# Nanobody substitutions against a DbpA/CsdA RNA-binding domain

The target is a DEAD box helicase DbpA/CsdA RNA-binding domain-containing protein from an unclassified Mesorhizobium.

Target sequence: MERFGQRVRTRDVVPVPSGSPVRLSLGFLHGANTPEAARILVKRQLPLRTAHAILTEMVDHGKAFVTVPCVDDLLALKNELSSAGVIAKVHAPRPISVREVRDRT

Starting nanobody, numbered sequentially along the chain: QVQLVESGGGLVQPGGSLRLSCAASGFTISTYAMNWYRQVPGQGLEWVTSILIGGNTKYADSVKGRFTVSRDNPKSTVSLQMNSLKPEDTGVYYCMAVSTTFRGEEHWGQGTQVTVSS

The two are predicted to dock like this:
Amino acid sequence: MERFGQRVRTRDVVPVPSGSPVRLSLGFLHGANTPEAARILVKRQLPLRTAHAILTEMVDHGKAFVTVPCVDDLLALKNELSSAGVIAKVHAPRPISVREVRDRT
Amino acid sequence: QVQLVESGGGLVQPGGSLRLSCAASGFTISTYAMNWYRQVPGQGLEWVTSILIGGNTKYADSVKGRFTVSRDNPKSTVSLQMNSLKPEDTGVYYCMAVSTTFRGEEHWGQGTQVTVSS
């Protein structure tokens, strides 16, 4: 977290334990190898049909969100996607609205 | 309509045990990765454990050896056996399902309170 650029809220920065589900945003800068990106996601137990649909959305709209069921090594996943031209950013899980979660706790 | 409902929470002394249940309705869990998260008031969600479609399990380091997750696909239920409970295990426990359909969407329960205190 950078001092003067520190707008990162605790909800937006989530520790990612090995093996946990990971919510990602996917984008790209210069042409993506979407067949390769799909294979990379399938290794993390995202079904192939879902991987293709998400990557199609990413290409069509510039960005897509997906929860990947099981990520043993987040850095490896991000590096592999980057080698296929796909840029992944980690996002907090999207539960019931923040207000509803606070009301319950 | 998809719904997850957690139950089995309560007050227990350190070293005690509890068994949580997550009942799914509106879908069959067989094509979902199923997860438990917990939240201490005023803090973020913490991943606890997952049980994947094929039955493989994953655990956070803080609960390995003490917690056991299981699924009963015909009954659309997931269970979390919690043994050797510690005060730091206190929180609201949420069941979460990751869909294998388009977008890998998350479905969340409303939570069940677990309190570990002497």

All structures and binding effects described here are computed estimates that only experiments could confirm.

## G104P and E106Y

Together, these CDR3 substitutions are computed to be strongly unfavorable against the starting design, which remains the baseline. Binder G104 originally grazes target T67, while E106 hydrogen-bonds to T67 and to the backbone of target R94. The new design has no reliable binding geometry. Proline restricts the backbone and tyrosine removes a carboxylate, so either could be responsible.

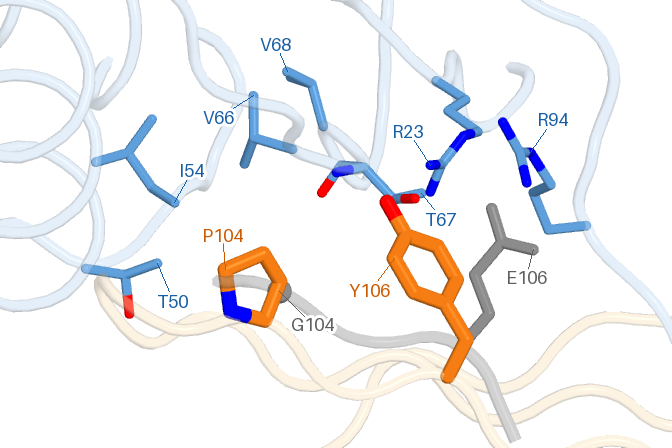
G104P and E106Y are overlaid on the earlier pose near target T67 and R94, with old side chains gray, new ones orange and target residues blue. Only one of the repeated predictions is pictured each time, with dashes for its possible hydrogen bonds; the text counts only contacts that most of the models share.

## V98I

V98I, in CDR3, outperforms the starting design in silico and becomes the baseline. Valine packs only against target T67, whereas isoleucine also reaches target P21 and P69. One extra carbon probably fills space beside the two proline rings while preserving the branched shape that suits this site.

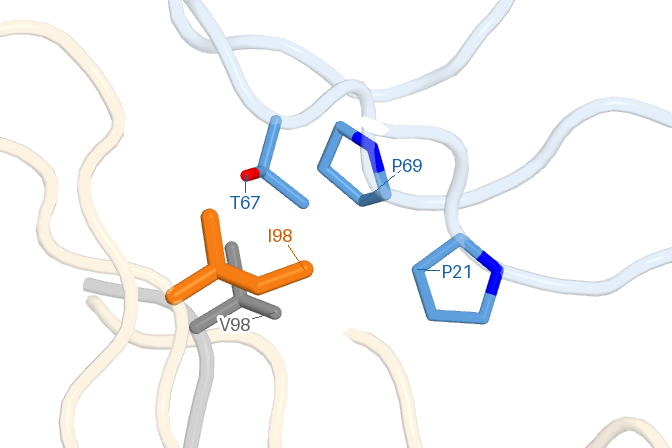
V98I is shown with target P21, T67 and P69.

## I53Y and F102K

This pair is predicted to be harmless but no improvement, and the baseline stands. In CDR2, I53 packs against target P47, while Y53 only brushes Q45 and P47 in a shifted pose. In CDR3, F102 has no consistent partner in the baseline, and K102 scarcely reaches target T50. Neither new side chain finds a firm contact.

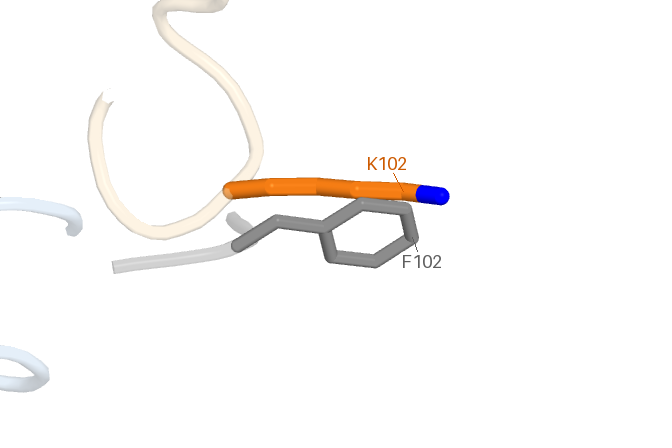
F102K is shown with no target residue close enough to draw.

## T100Y and G104D

The design carrying these CDR3 substitutions underperforms badly in silico and is set aside. In the baseline, T100 hydrogen-bonds through its backbone to target T50, and G104 makes a backbone-to-backbone hydrogen bond with target T67. With both enlarged, the binder cannot be placed with confidence. Such close main-chain approaches may leave little room for larger side chains.

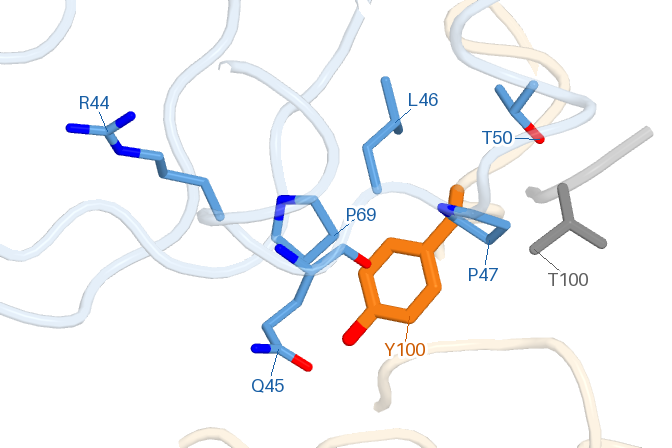
T100Y is overlaid on the earlier pose near target Q45, P47, T50 and P69.

## I53M and K58D

These CDR2 substitutions are predicted to destabilize the complex greatly, so neither is kept. The binder adopts a different pose, with residue 53 leaving target P47 for G19 and S20. K58 had packed against target C70 and formed a salt bridge with D72; D58 instead meets target L74 and pairs with K78. Charge reversal opposite D72 plausibly drives the move, although I53M may contribute. New contacts need not compensate for those abandoned.

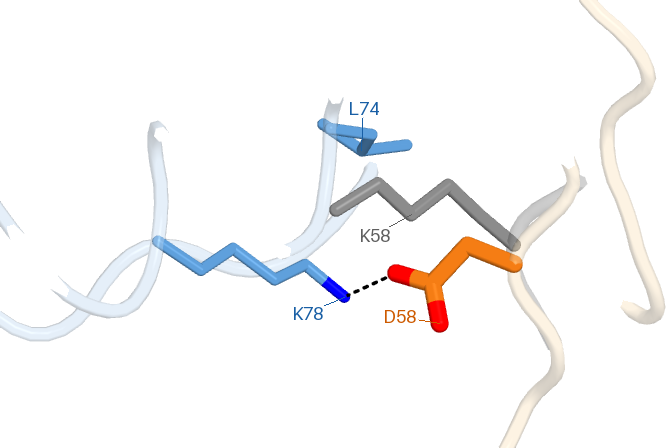
K58D is shown with target L74 and K78, with the old binder overlaid on the new pose.

## A33S, L52F, I53Y and F102K

This combination is computed to be strongly favorable, and all four substitutions enter the baseline. In CDR1, S33 keeps alanine's contact with target P69. In CDR2, F52 adds P69 to leucine's contacts with target Q45 and C70, and Y53 extends from target P47 to Q45. Aromatic rings offer broad surfaces that suit these proline-bearing loops.

The pose shifts, and K102, replacing an unengaged phenylalanine, packs against target A53 and forms a salt bridge with E57. Binder R103 gives up its own bridge to E57, G104 loses its hydrogen bond to target T67, and W108 leaves target P93. Since I53Y and F102K were neutral as a pair, the gain appears to require A33S, L52F or both, perhaps by positioning the other two.

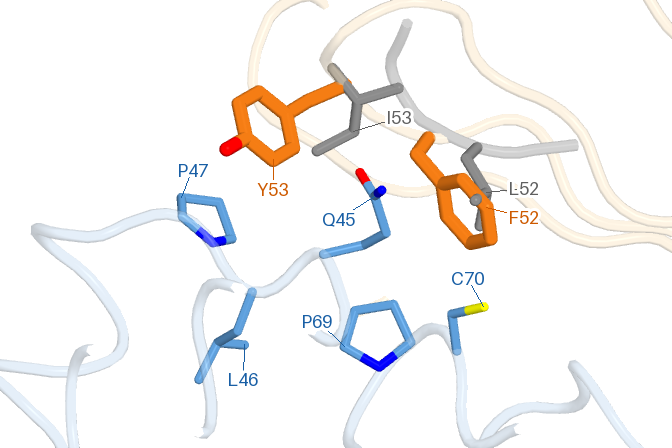
L52F and I53Y are shown with target Q45, P47, P69 and C70.

## Y53I, I98V, T100L and K102F

Three reversions combined with T100L are predicted to be very harmful, and the baseline is unchanged. I53 loses tyrosine's contacts with target Q45 and P47, V98 retains only target T67, and F102 forfeits the lysine's hold on target A53 and E57. L100 keeps the backbone hydrogen bond to target T50 and adds packing against P47. In the shifted pose, binder R103 regains E57 and W108 meets target P95, but these gains apparently fall short of the losses.

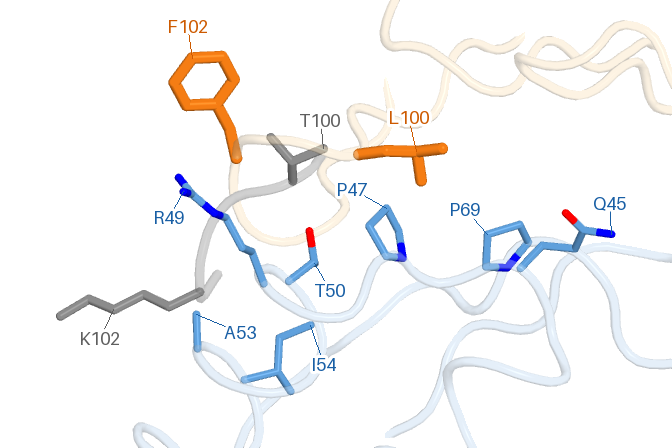
T100L and K102F are shown with target P47, T50, A53 and I54.

## R103T

In silico, this CDR3 substitution underperforms the baseline and is dropped. Arginine and threonine alike make only marginal contact with target F65. The pose shifts, however, and neighboring K102 loses target A53 and E57. R103 may therefore act indirectly, supporting the loop conformation or the positive charge near E57.

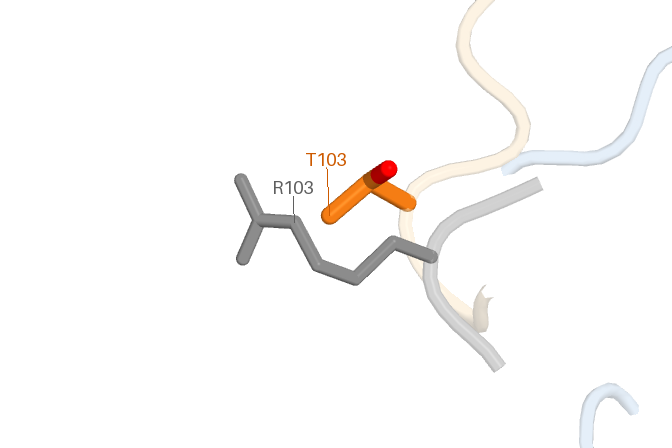
R103T is shown with no target residue near enough to appear.

## T31P, F52V, R103Y and G104F

These four substitutions are computed to be highly unfavorable, and none is retained. Beforehand, F52 packs against target Q45, P69 and C70, T31 in CDR1 skims target P47 and R49, and R103 and G104 lie lightly against the target strand around F65. Afterward, no dependable pose emerges. Shrinking residue 52 and crowding position 104 are both plausible causes, but their effects cannot be separated.

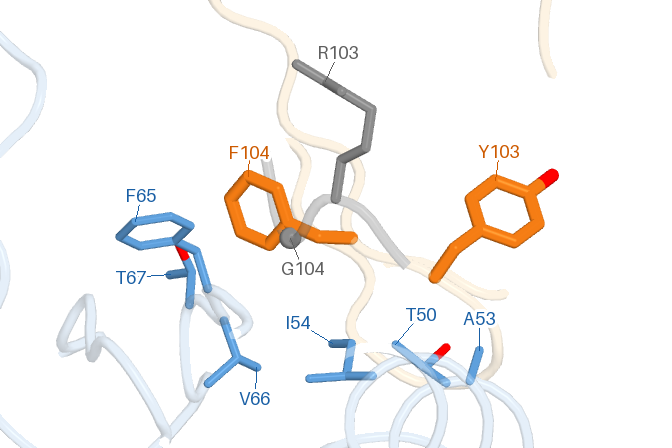
R103Y and G104F are overlaid on the earlier pose near target I54, F65, V66 and T67.

## F52G and T100N

A large destabilization of the complex is predicted for this pair, leaving the baseline in place. The binder's placement becomes uncertain. Glycine removes the ring that covered target Q45, P69 and C70, while asparagine replaces the branched residue whose backbone bonded to target T50. Either change could undermine the fit.

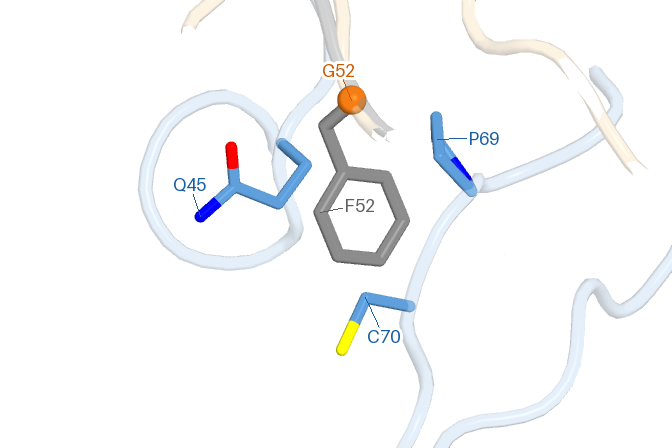
F52G is overlaid on the earlier pose beside target Q45, P69 and C70.

## T100S

T100S is predicted to be severely harmful and is not adopted. Removing a single methyl group leaves no trustworthy pose. The contacts do not explain this, since serine could make the same backbone hydrogen bond to target T50. Threonine's branching may help shape CDR3, an inference consistent with the poor showing of the designs containing Y100, L100 and N100.

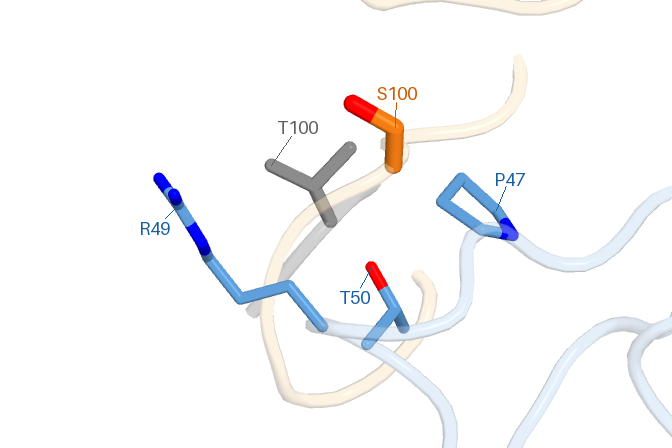
T100S is shown with target P47, R49 and T50.

## T101W

With tryptophan at this CDR3 position, the design falls far below the baseline in silico and is discarded. T101 lightly touches target T50 and I54, and the much larger W101 only grazes T50. Meanwhile, binder K102 loses its packing against target A53 and its salt bridge with E57. The added bulk seems to disturb a neighbor without providing useful contact.

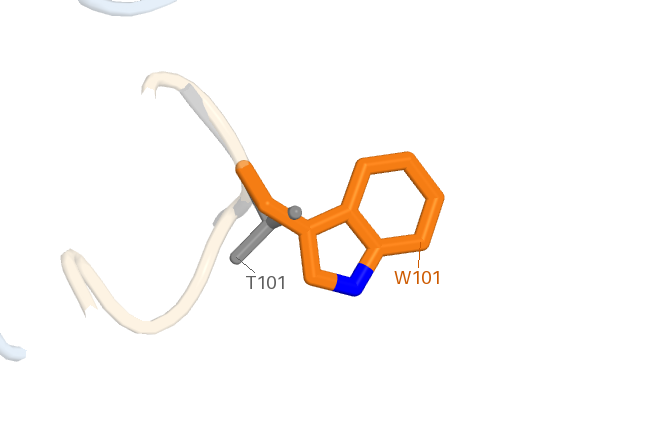
T101W is shown with no target residue within drawing range.

## F52Y

Adding a hydroxyl to this CDR2 ring is computed to be very unfavorable, so phenylalanine stays. Y52 preserves the packing against target Q45, P69 and C70 and even gains a hydrogen bond to the backbone of target G19. Yet the pose shifts, and binder K102 disengages from target A53 and E57. Accommodating the hydroxyl may move the whole binder, trading a local bond for a more valuable contact elsewhere.

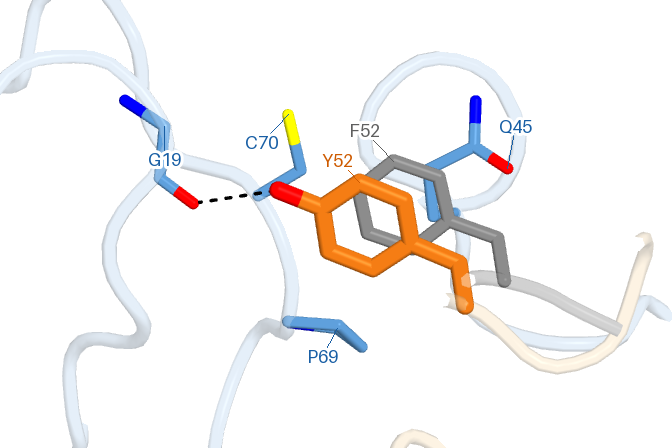
F52Y is shown with target G19, Q45, P69 and C70.

## N35V and S99G

These substitutions are predicted to stabilize the complex, and both join the baseline. In CDR1, N35 hardly reaches target P21, whereas V35 packs against it as binder I98 relinquishes that contact. A nonpolar side chain is a natural partner for a proline ring. In CDR3, G99 remains at the fringe of target T50, as serine was. The new packing is the more visible explanation, but altered loop flexibility could also contribute.

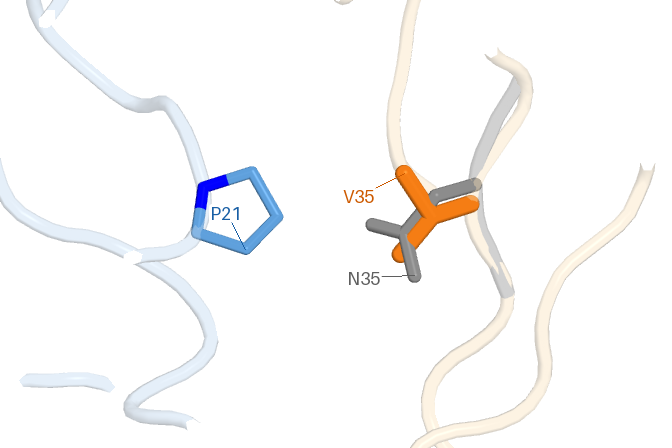
N35V is shown beside target P21.

## V35I, I98L, T101E and E106K

This design underperforms by a wide margin in silico, and the baseline holds. I35 still packs against target P21, L98 adds P21 to its contacts with target T67 and P69, and E101 remains peripheral near target T50. The clearest loss is at binder position 106: glutamate hydrogen-bonds to target T67 and forms a salt bridge with R94, while lysine has no stable partner.

As the pose shifts, binder S33 leaves target P69 and framework W47 exchanges target S20 and P21 for S18. Binder N56 and T100 gain contacts with target Q45 and P47, respectively. Repulsion from R94 is a likely contributor to the decline, though it is not tested alone.

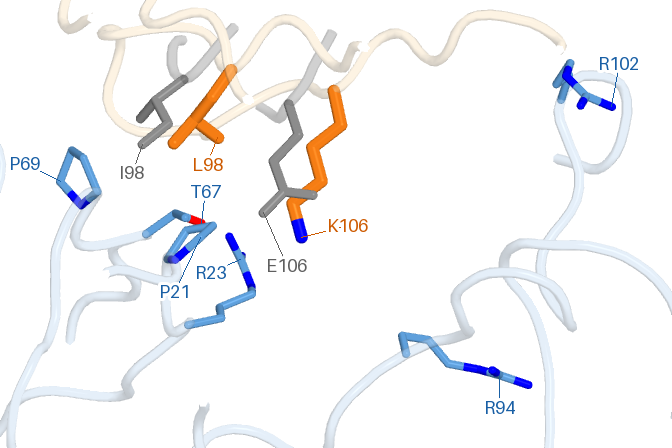
I98L and E106K are shown with target P21, T67, P69 and R94.

## F52R and K58R

Two arginines in CDR2 are predicted to be markedly harmful, and neither is carried forward. F52 had packed against target Q45, P69 and C70, and K58 had contacted target G19 and C70 while pairing with D72. The altered binder has no convincing pose. K58R preserves charge, so placing a charge on the largely nonpolar patch under residue 52 is the more obvious suspect, without being proven.

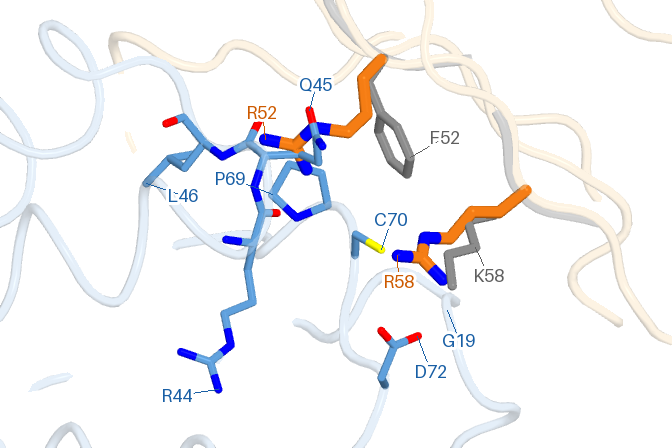
F52R and K58R are overlaid on the earlier pose near target G19, Q45, P69, C70 and D72.

## The resulting design

The best design carries A33S, N35V, L52F, I53Y, V98I, S99G and F102K. It far outperforms the starting nanobody in silico and has a confidently predicted interface.

Final sequence: QVQLVESGGGLVQPGGSLRLSCAASGFTISTYSMVWYRQVPGQGLEWVTSIFYGGNTKYADSVKGRFTVSRDNPKSTVSLQMNSLKPEDTGVYYCMAIGTTKRGEEHWGQGTQVTVSS

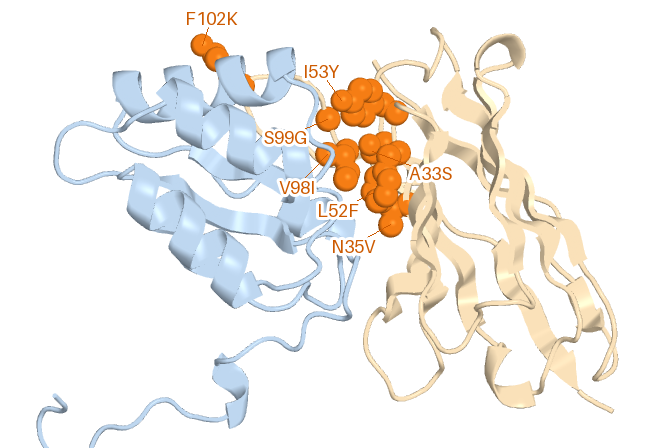
The final complex shows the target in pale blue and the binder in pale orange, with side chains that differ from the start as orange spheres.

## What this target wants from a binder

The predictions favor close nonpolar packing on the target's proline-bearing loops. Binder W47 covers target P17 and G19 through P21, V35 meets P21, and I98 spans T67 and P69, with the small S33 also against P69. Aromatic F52 and Y53 cover target Q45, P47, P69 and C70 between them, with phenylalanine clearly preferred over tyrosine at 52.

Around this packing, the favored design matches charges: binder K58 with target D72, K102 with E57, and E106 with R94. Framework Y37 also hydrogen-bonds to target R94, and W108 packs against target V98. In CDR3, the predictions favor threonine at 100 and glycine at 104, whose backbones bond to target T50 and R23, and arginine at 103 despite its scant direct contact.

The computed results argue against replacing T100 even conservatively, adding bulk at 101 or altering F52. Less directly, since these were tried only in combination, they discourage replacing G104 or reversing the charge at 58 or 106. A new local contact is unlikely to be favored if it pulls binder K102 away from target E57.